The target is a YgjP-like metallopeptidase domain-containing protein from Gammaproteobacteria, and the sequence shown may be just one domain of it. The binder is a 117-residue nanobody, numbered sequentially along its chain rather than by an antibody scheme.

Target: MFDRRLHALLEQTLWVADEPPLRIQTMQTQWGSCSPNGRITLNPHLVKTPRECIDYVILHELCHIAEHNHSERFYRLLTQVMPHWEKVKARLDGMAALVLSGLPKLDND

Starting nanobody: QVQLVESGGGLVQAGDSLRLSCAASGRYYDIILYGWFRQAPGKERERVASINVVRGTTDYADSVKGRFTISRDNAKRTLYLQMNTLKPEDTAVYYCAALDKNMTQYWGQGTQVTVSS

Backbone model:
């Protein structure tokens, strides 16, 4: 499932040339991450959330391939590929207590 | 501040070739990536080809590799997509796209390509 969503979503981007390596790994406080060399890690608990939330996390990490930090440029790029991302993030944040052992992340994503 | 205008679409038969053009105007000097996307009826828009302005490297979707070629003419500020051996499944609206150094993405209006069997 994550492989198919990653493949479909990268085709919607201009900046992701090669399919990034995908790793599935449980994380205590994160839904996903992107390494400096472009490897995407997704939390398997993400399967418990709606498809739109899964897509949001994947697109968020794909934007990190172009912009490492949560800069104005990062959010400009994210908004262009998912205009309603703020509502989707709020929905996902509301589920975090039930899905990720009940504690939200206390530091940067 | 970047305008993109596509041309060259039309109705052709399977096996034919077409060349799409995209003229850039405005602040196109800040563009770092150009690409071609397509959208068939009832489907999501998908990238078919891209070209990095600085490195000149290209990328292609698997469905078009070996058949389509993206290129640029810097002097004429024009992006091209050469489409060979066209198939009915290539039928779509084709869009020119660009991304600038500030991560602003720009789109053309699209040009229809229809490939009859």
């Amino acid at each position: 499932m994550f492989d198919r969503r990653l493949h479909a979503l990268l085709e919607q981007t201009l900046w992701v040339a090669d399919e990034p390596p995908l790793r599935i790994q449980t994380m205590q406080t994160q839904w996903g991450s992107c390494s400096p060399n472009g490897r995407i890690t997704l939390n398997p608990h993400l399967v418990k959330t709606p498809r739109e939330c899964i897509d949001y996390v994947i697109l968020h990490e794909l934007c990190h391939i172009a912009e490492h930090n949560h800069s104005e440029r990062f959010y400009r790029l994210l908004t262009q590929v998912m205009p309603h991302w703020e509502k989707v993030k709020a929905r996902l944040d509301g589920m975090a207590a039930l899905v990720l052992s009940g504690l939200p992340k206390l530091d940067n994503d | 501040q970047v305008q993109l205008v596509e041309s060259g679409g039309g109705l052709v038969q399977a096996g034919d070739s077409l060349r799409l053009s995209c003229a850039a105007s405005g602040r196109y000097y800040d563009i770092i990536l150009y690409g071609w996307f397509r959208q068939a009826p009832g489907k999501e828009r998908e990238r078919v080809a891209s070209i990095n302005v600085v490195r000149g490297t290209t990328d292609y979707a698997d469905s078009v590799k070996g058949r389509f070629t993206i290129s640029r003419d810097n002097a004429k500020r024009t992006l091209y997509l050469q489409m060979n051996t066209l198939k009915p499944e290539d039928t779509a609206v084709y869009y020119c796209a660009a991304l600038d150094k500030n991560m602003t993405q720009y789109w053309g209006q699209g040009t229809q390509v229809t490939v009859s069997s």

The site on the target has two main parts. One runs from Leu10 through a loop containing Leu14, Trp15 and Ala17, and the other is a helical face bearing Arg73, Arg76, Leu77 and Gln80.

Every target–binder complex here is a model, and every binding outcome is a prediction drawn from those models rather than a measurement. Each round makes substitutions in the template, the best nanobody so far, and is judged against it.

Problem 1. The binder's Leu99, in CDR3, lightly brushes the target's Leu14, Trp15 and Leu77. What does Leu99→Asp do?

Solution. The modelled interface deteriorates sharply, and no reliable binding pose emerges. A carboxylate among these nonpolar side chains would probably give up water without finding a partner. Leu99 stays.

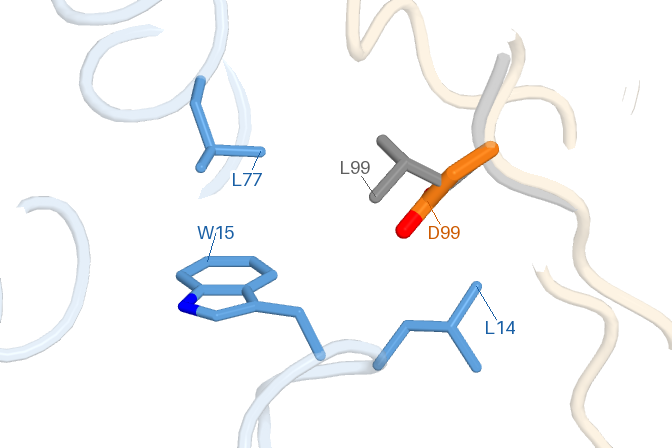
Leu99→Asp on the template's pose near Leu14, Trp15 and Leu77, with the old side chain gray, the new one orange and target residues blue. Each close-up shows one of several predicted models, with close polar atoms joined by dashes; only those that persist from model to model count as bonds in the text.

Problem 2. In CDR2, Asp59 rests against the target's Ala17 and lies near the similarly charged Asp18. How does Asp59→Thr fare?

Solution. The modelled interface is about as good as before, so the template stands. Threonine keeps the Ala17 contact and removes the like-charge pairing, which suggests that relieving repulsion is not enough.

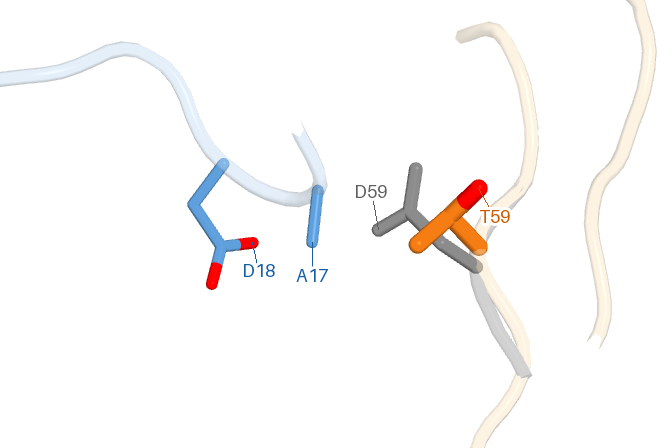
Asp59→Thr beside the target's Ala17 and Asp18.

Problem 3. Thr104 in CDR3 only grazes the target's Arg76 and Gln80. What follows from Thr104→Pro?

Solution. A steep deterioration follows, with no dependable model of the complex. Proline restricts the backbone and lacks an amide hydrogen, so it may distort a stretch whose neighbouring residues make backbone hydrogen bonds to the target. Thr104 is retained.

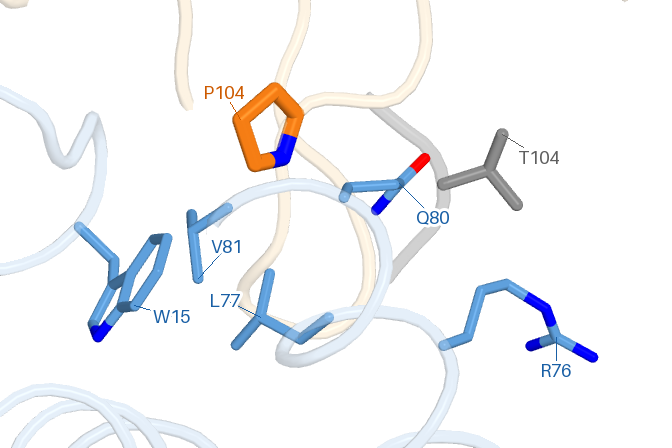
Thr104→Pro on the template's pose, near the target's Arg76, Leu77 and Gln80.

Problem 4. Return to the binder's Asp59, next to the target's Ala17 and Asp18. What happens with Asp59→Val?

Solution. The modelled interface improves, and this design becomes the template. Valine sits against Ala17, while the binder's Arg47 loses its hydrogen bond to the backbone of target Leu10. Threonine has a similar shape and also removes the charge, so the gain probably comes from placing a wholly nonpolar side chain against alanine's methyl group.

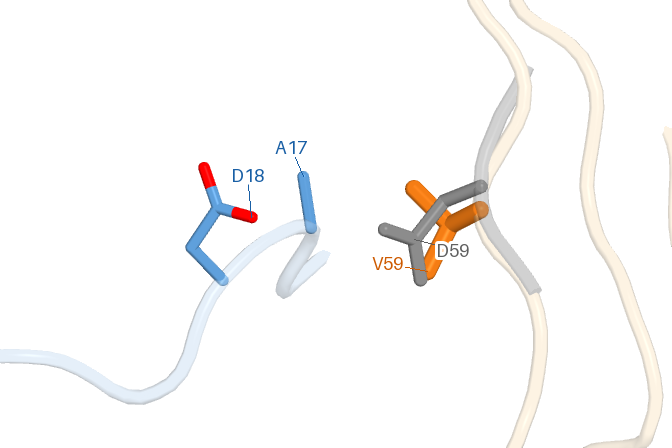
Asp59→Val beside the target's Ala17 and Asp18.

Problem 5. Thr57 in CDR2 has no lasting contact with the target. What is the effect of Thr57→Arg?

Solution. The modelled interface holds level, and the substitution is set aside. Arginine does form a salt bridge with the target's Asp18. Competition from water and the cost of immobilising a long side chain may cancel the benefit.

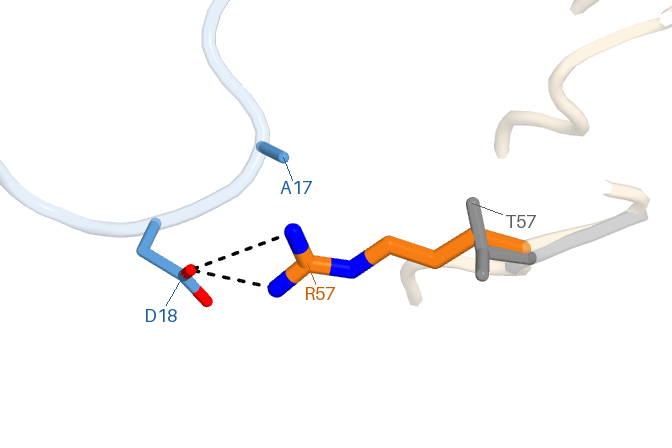
Thr57→Arg with the target's Ala17 and Asp18.

Problem 6. Asn102 in CDR3 makes a backbone hydrogen bond with the target's Arg76. How does Asn102→Glu compare?

Solution. Little changes in the modelled interface, and Asn102 stays. Glutamate keeps the same bond but adds no salt bridge, despite the arginines nearby. A backbone interaction can plausibly be supplied by either residue.

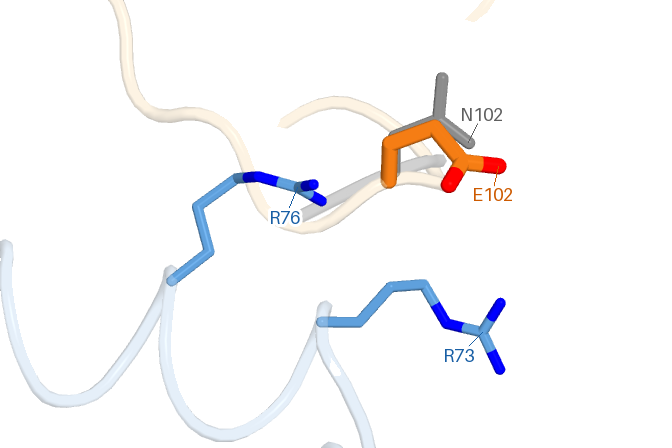
Asn102→Glu near the target's Arg73 and Arg76.

Problem 7. The binder's Ala97 skims the target's Leu14, and Asn102 has its backbone bond to Arg76. What comes of Ala97→Asp + Asn102→Ser?

Solution. The modelled interface deteriorates badly, leaving no convincing pose, and neither substitution is kept. A charge beside Leu14 is the likelier culprit, since position 102 tolerated glutamate, but the pair does not separate the two effects.

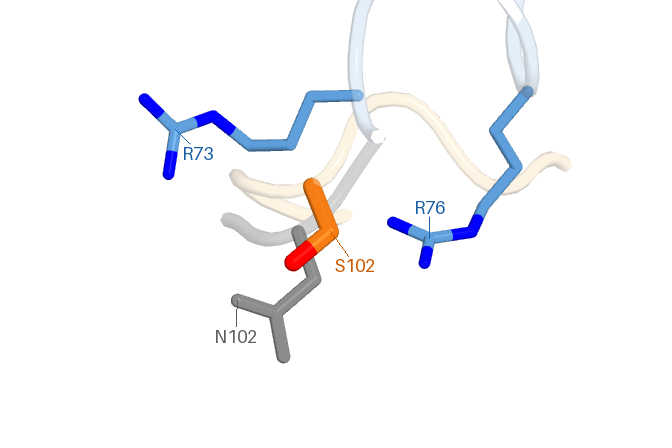
Asn102→Ser on the template's pose, near the target's Arg73 and Arg76.

Problem 8. The binder's Thr104 still has only slight contact with the target's Arg76 and Gln80. What does Thr104→Arg do?

Solution. The modelled interface neither improves nor deteriorates appreciably, so the template is unchanged. The new arginine lies against Arg76, but this also brings positive charges together. Added contact and repulsion may offset each other.

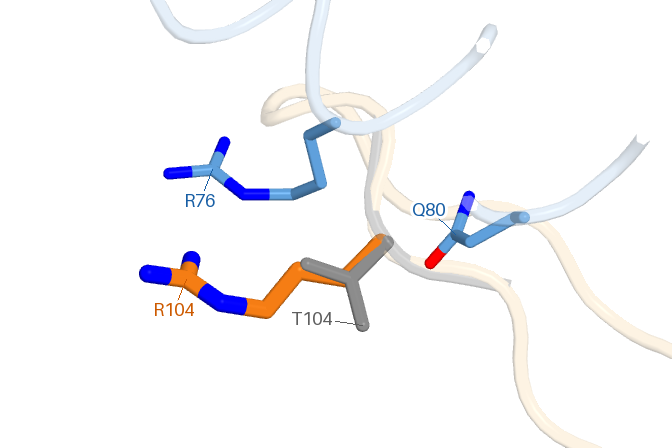
Thr104→Arg beside the target's Arg76 and Gln80.

Problem 9. Gly35 in CDR1 makes glancing contact with the target's Leu14. How does Gly35→Asp turn out?

Solution. The modelled interface deteriorates severely, and the nanobody cannot be placed with confidence. Aspartate adds both bulk and charge where there was no side chain, probably crowding Leu14 or the binder itself. Gly35 remains.

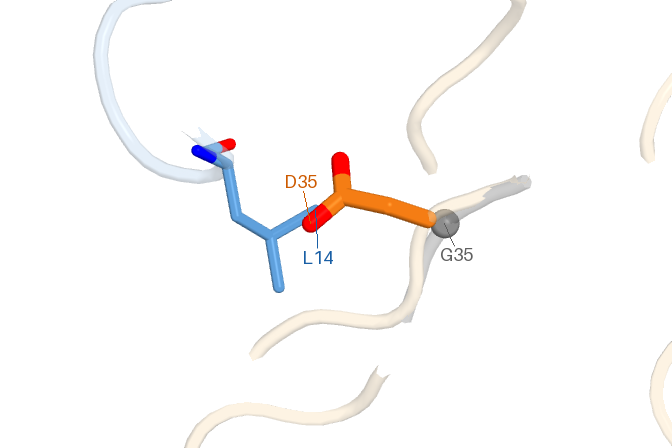
Gly35→Asp on the template's pose, next to the target's Leu14.

Problem 10. The binder's neighbouring Tyr34 also just brushes the target's Leu14. What happens with Tyr34→Arg?

Solution. Here the modelled interface deteriorates greatly, with no trustworthy pose, and Tyr34 is kept. Its slight target contact does not explain so large a loss. The aromatic ring may instead support the nanobody's own structure around CDR1.

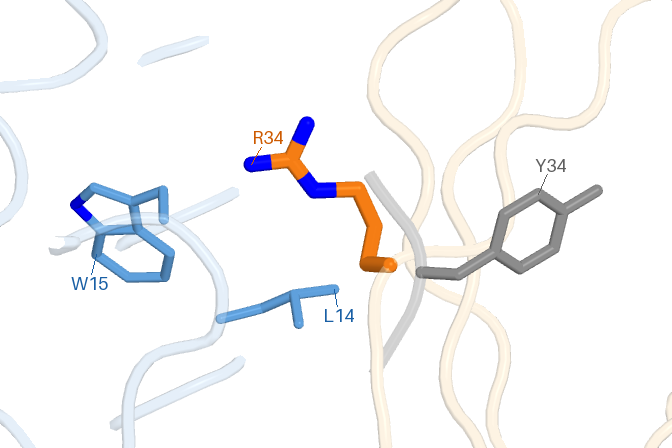
Tyr34→Arg on the template's pose, near the target's Leu14 and Trp15.

Problem 11. In CDR3, Ala97 grazes the target's Leu14, while Thr104 grazes Arg76 and Gln80. What follows from Ala97→Ile + Thr104→Gly?

Solution. The pair is discarded, because the modelled interface deteriorates heavily and yields no reliable pose. Isoleucine may be too large beside Leu14, or glycine may loosen CDR3. Either or both could be responsible.

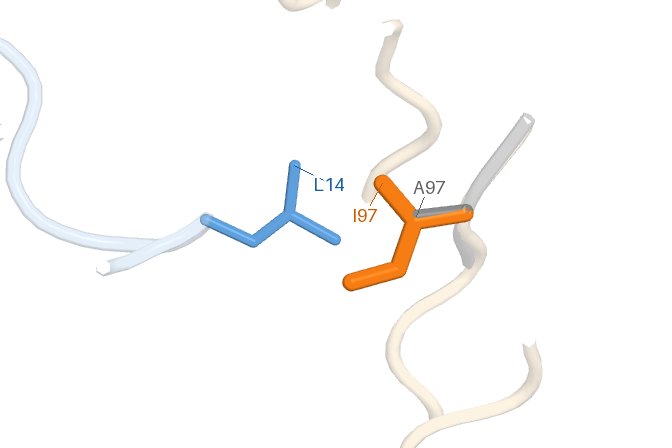
Ala97→Ile on the template's pose, next to the target's Leu14.

Problem 12. Leu33 in CDR1 lies against the target's Leu14 and Trp15. What is the effect of Leu33→Tyr?

Solution. An improvement in the modelled interface makes this the new template. Tyrosine keeps both contacts, and other binder residues settle closer: Arg47 against Glu11, Ala97 against Leu14, and Leu99 against Trp15. The broad ring probably fits this nonpolar patch better and helps seat the surrounding surface.

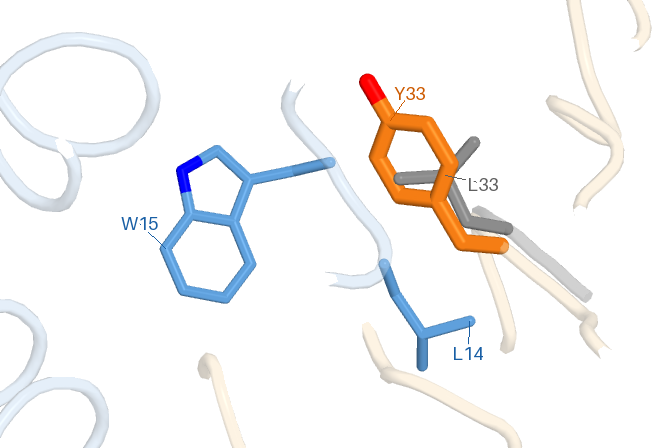
Leu33→Tyr with the target's Leu14 and Trp15.

Problem 13. The binder's Leu99 now nestles against the target's Trp15 and Leu77. How does Leu99→Gly fare?

Solution. The modelled interface deteriorates substantially, so Leu99 stays. Glycine loses those contacts and only skims Leu14, and a new contact between the binder's Gln105 and target Gln80 does not compensate. Together with the aspartate result, this suggests that position 99 needs nonpolar bulk between the two parts of the site.

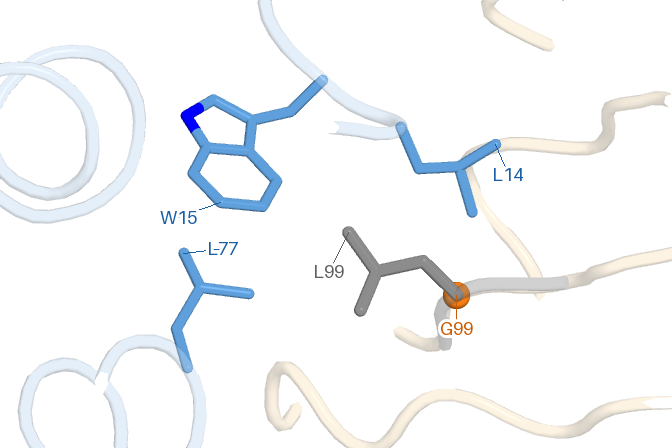
Leu99→Gly among the target's Leu14, Trp15 and Leu77.

Problem 14. Met103 in CDR3 leans on the target's Arg73 and Leu77 and makes a backbone hydrogen bond with Gln80, while Thr104 brushes Arg76 and Gln80. What comes of Met103→Leu + Thr104→Ile?

Solution. The modelled interface comes out much the same, and the template stands. Leu103 preserves methionine's interactions and also reaches Ala66, while Ile104 stays as marginal as threonine. The binder's Leu99 loses contact with Leu77, so small gains and losses may balance.

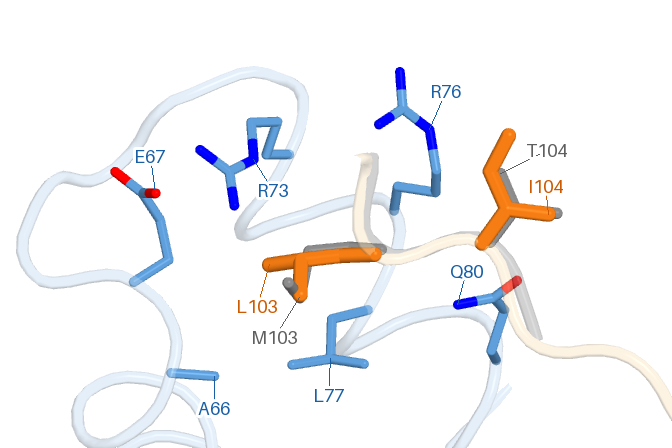
Met103→Leu + Thr104→Ile near the target's Ala66, Arg73, Arg76, Leu77 and Gln80.

Problem 15. The binder's Tyr34 grazes the target's Leu14, and Leu99 contacts Trp15 and Leu77. What happens with Tyr34→Ile + Leu99→Phe?

Solution. No credible pose emerges as the modelled interface deteriorates drastically, and both substitutions are dropped. Phenylalanine may overfill the space at 99, but removing Tyr34 was already costly with arginine and could account for the result.

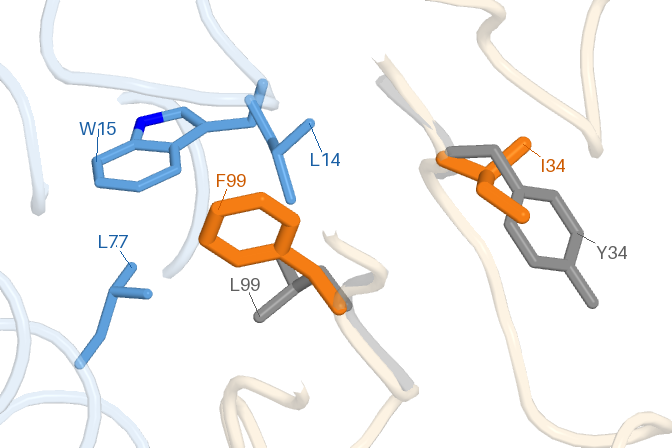
Tyr34→Ile + Leu99→Phe on the template's pose, with the target's Leu14, Trp15 and Leu77.

Problem 16. The binder's Met103 contacts the target's Arg73 and Leu77, with a backbone bond to Gln80. What does Met103→Ile do?

Solution. The modelled interface deteriorates by a wide margin, and Met103 remains. Isoleucine still meets Arg73 and Leu77, but its backbone bond switches to Arg76, and the binder's Leu99 loses Leu77. Elsewhere, Phe37 gains contact with target Thr13, and Thr104 and Trp107 gain hydrogen bonds to Arg76 and Gln80, respectively. Branching close to the backbone may push CDR3 into a poorer arrangement despite these additions.

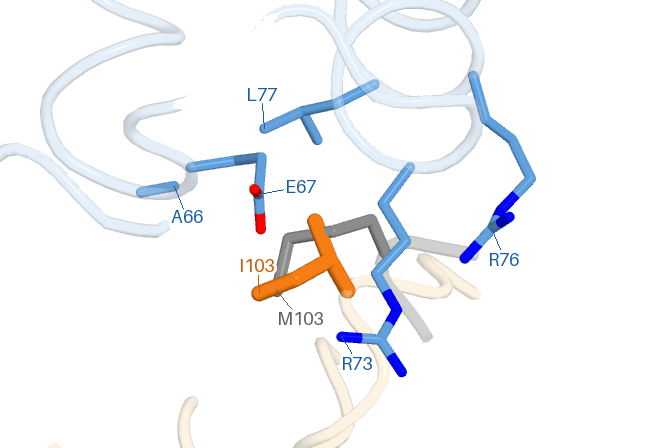
Met103→Ile near the target's Arg73, Arg76 and Leu77.

Problem 17. The binder's Thr104 skims the target's Arg76 and Gln80, while Gln105 touches Leu14 and makes a backbone hydrogen bond with Gln80. How does Thr104→Leu + Gln105→Ile compare?

Solution. With this pair the modelled interface improves, and both substitutions enter the template. Leu104 rests against Arg76, and Ile105 meets Leu77 and Gln80 while keeping the backbone bond, although the binder's Leu99 loses Leu77. Nonpolar side chains probably suit Leu77 and the hydrocarbon portions of arginine and glutamine. Neither substitution can be credited alone.

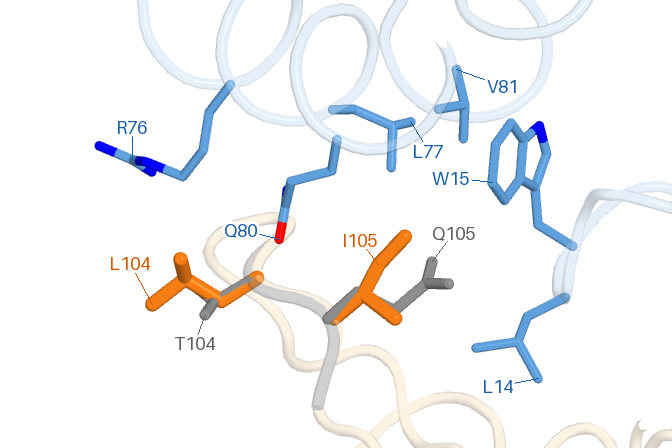
Thr104→Leu + Gln105→Ile with the target's Arg76, Leu77 and Gln80.

Problem 18. The binder's Met103 retains its contacts with the target's Arg73, Leu77 and Gln80. What is the effect of Met103→Leu by itself?

Solution. The modelled interface is essentially unchanged, so methionine stays. Leucine keeps those interactions and adds Ala66, while the binder's Lys101 gains a backbone hydrogen bond with Arg73. Leucine branches farther from the backbone than isoleucine, which may be why it can stand in for methionine.

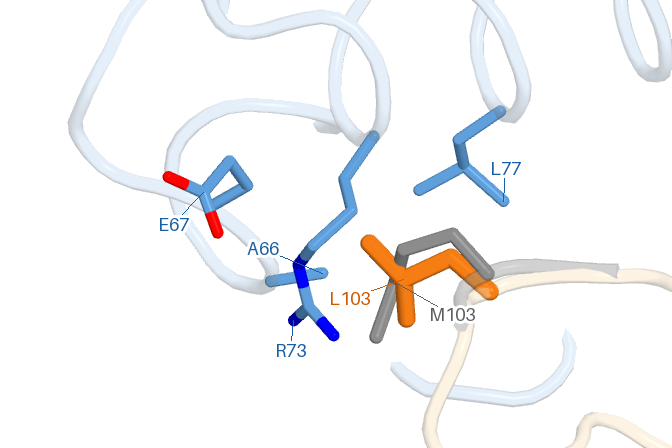
Met103→Leu near the target's Ala66, Arg73 and Leu77.

Problem 19. At the start of CDR3, Ala97 sits against the target's Leu14, and Ala98 just brushes it. What follows from Ala97→Pro + Ala98→Pro?

Solution. The modelled interface deteriorates profoundly, with no dependable pose, and both alanines are retained. Consecutive prolines probably disrupt the backbone leading into CDR3, though their separate effects are unknown.

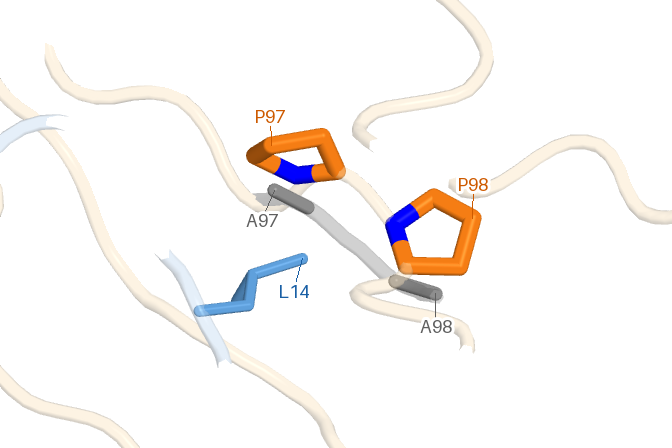
Ala97→Pro + Ala98→Pro on the template's pose, beside the target's Leu14.

The best design overall is the template from round 17, carrying Leu33→Tyr + Asp59→Val + Thr104→Leu + Gln105→Ile. Its interface is confidently modelled and is predicted to be far better than the starting one.

Final nanobody: QVQLVESGGGLVQAGDSLRLSCAASGRYYDIIYYGWFRQAPGKERERVASINVVRGTTVYADSVKGRFTISRDNAKRTLYLQMNTLKPEDTAVYYCAALDKNMLIYWGQGTQVTVSS

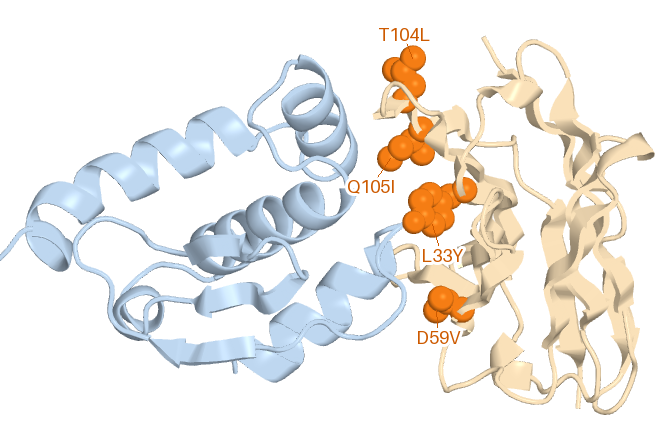
The whole final complex, with the target pale blue, the binder pale orange and side chains that differ from the start as orange spheres.

For this target, the predictions favor a close, largely nonpolar fit around its Leu14 and Trp15. The binder supplies this with an aromatic Tyr33, a medium-sized Leu99, a small Ala97 and the framework's Phe37, while Gly35 and Tyr34 are best preserved. Binder Arg47 and Ser50 add hydrogen bonds to the target's backbone in this region, though neither was varied. Against the target's Ala17, a small nonpolar valine is favored at binder position 59.

On the target's helical face, the predictions favor methionine or leucine at binder position 103, against Arg73 and Leu77, and the Leu104 and Ile105 pair, against Arg76, Leu77 and Gln80. Positions 102, 103 and 105 also provide backbone hydrogen bonds, so the shape of CDR3 appears to matter alongside its side chains.

The models argue against charges close to the target's Leu14, loss of the side chain at binder position 99, isoleucine at 103, and proline at 104 or at 97 and 98 together. Adding a charge opposite to a nearby target residue, at binder position 57 or 102, brings no predicted gain.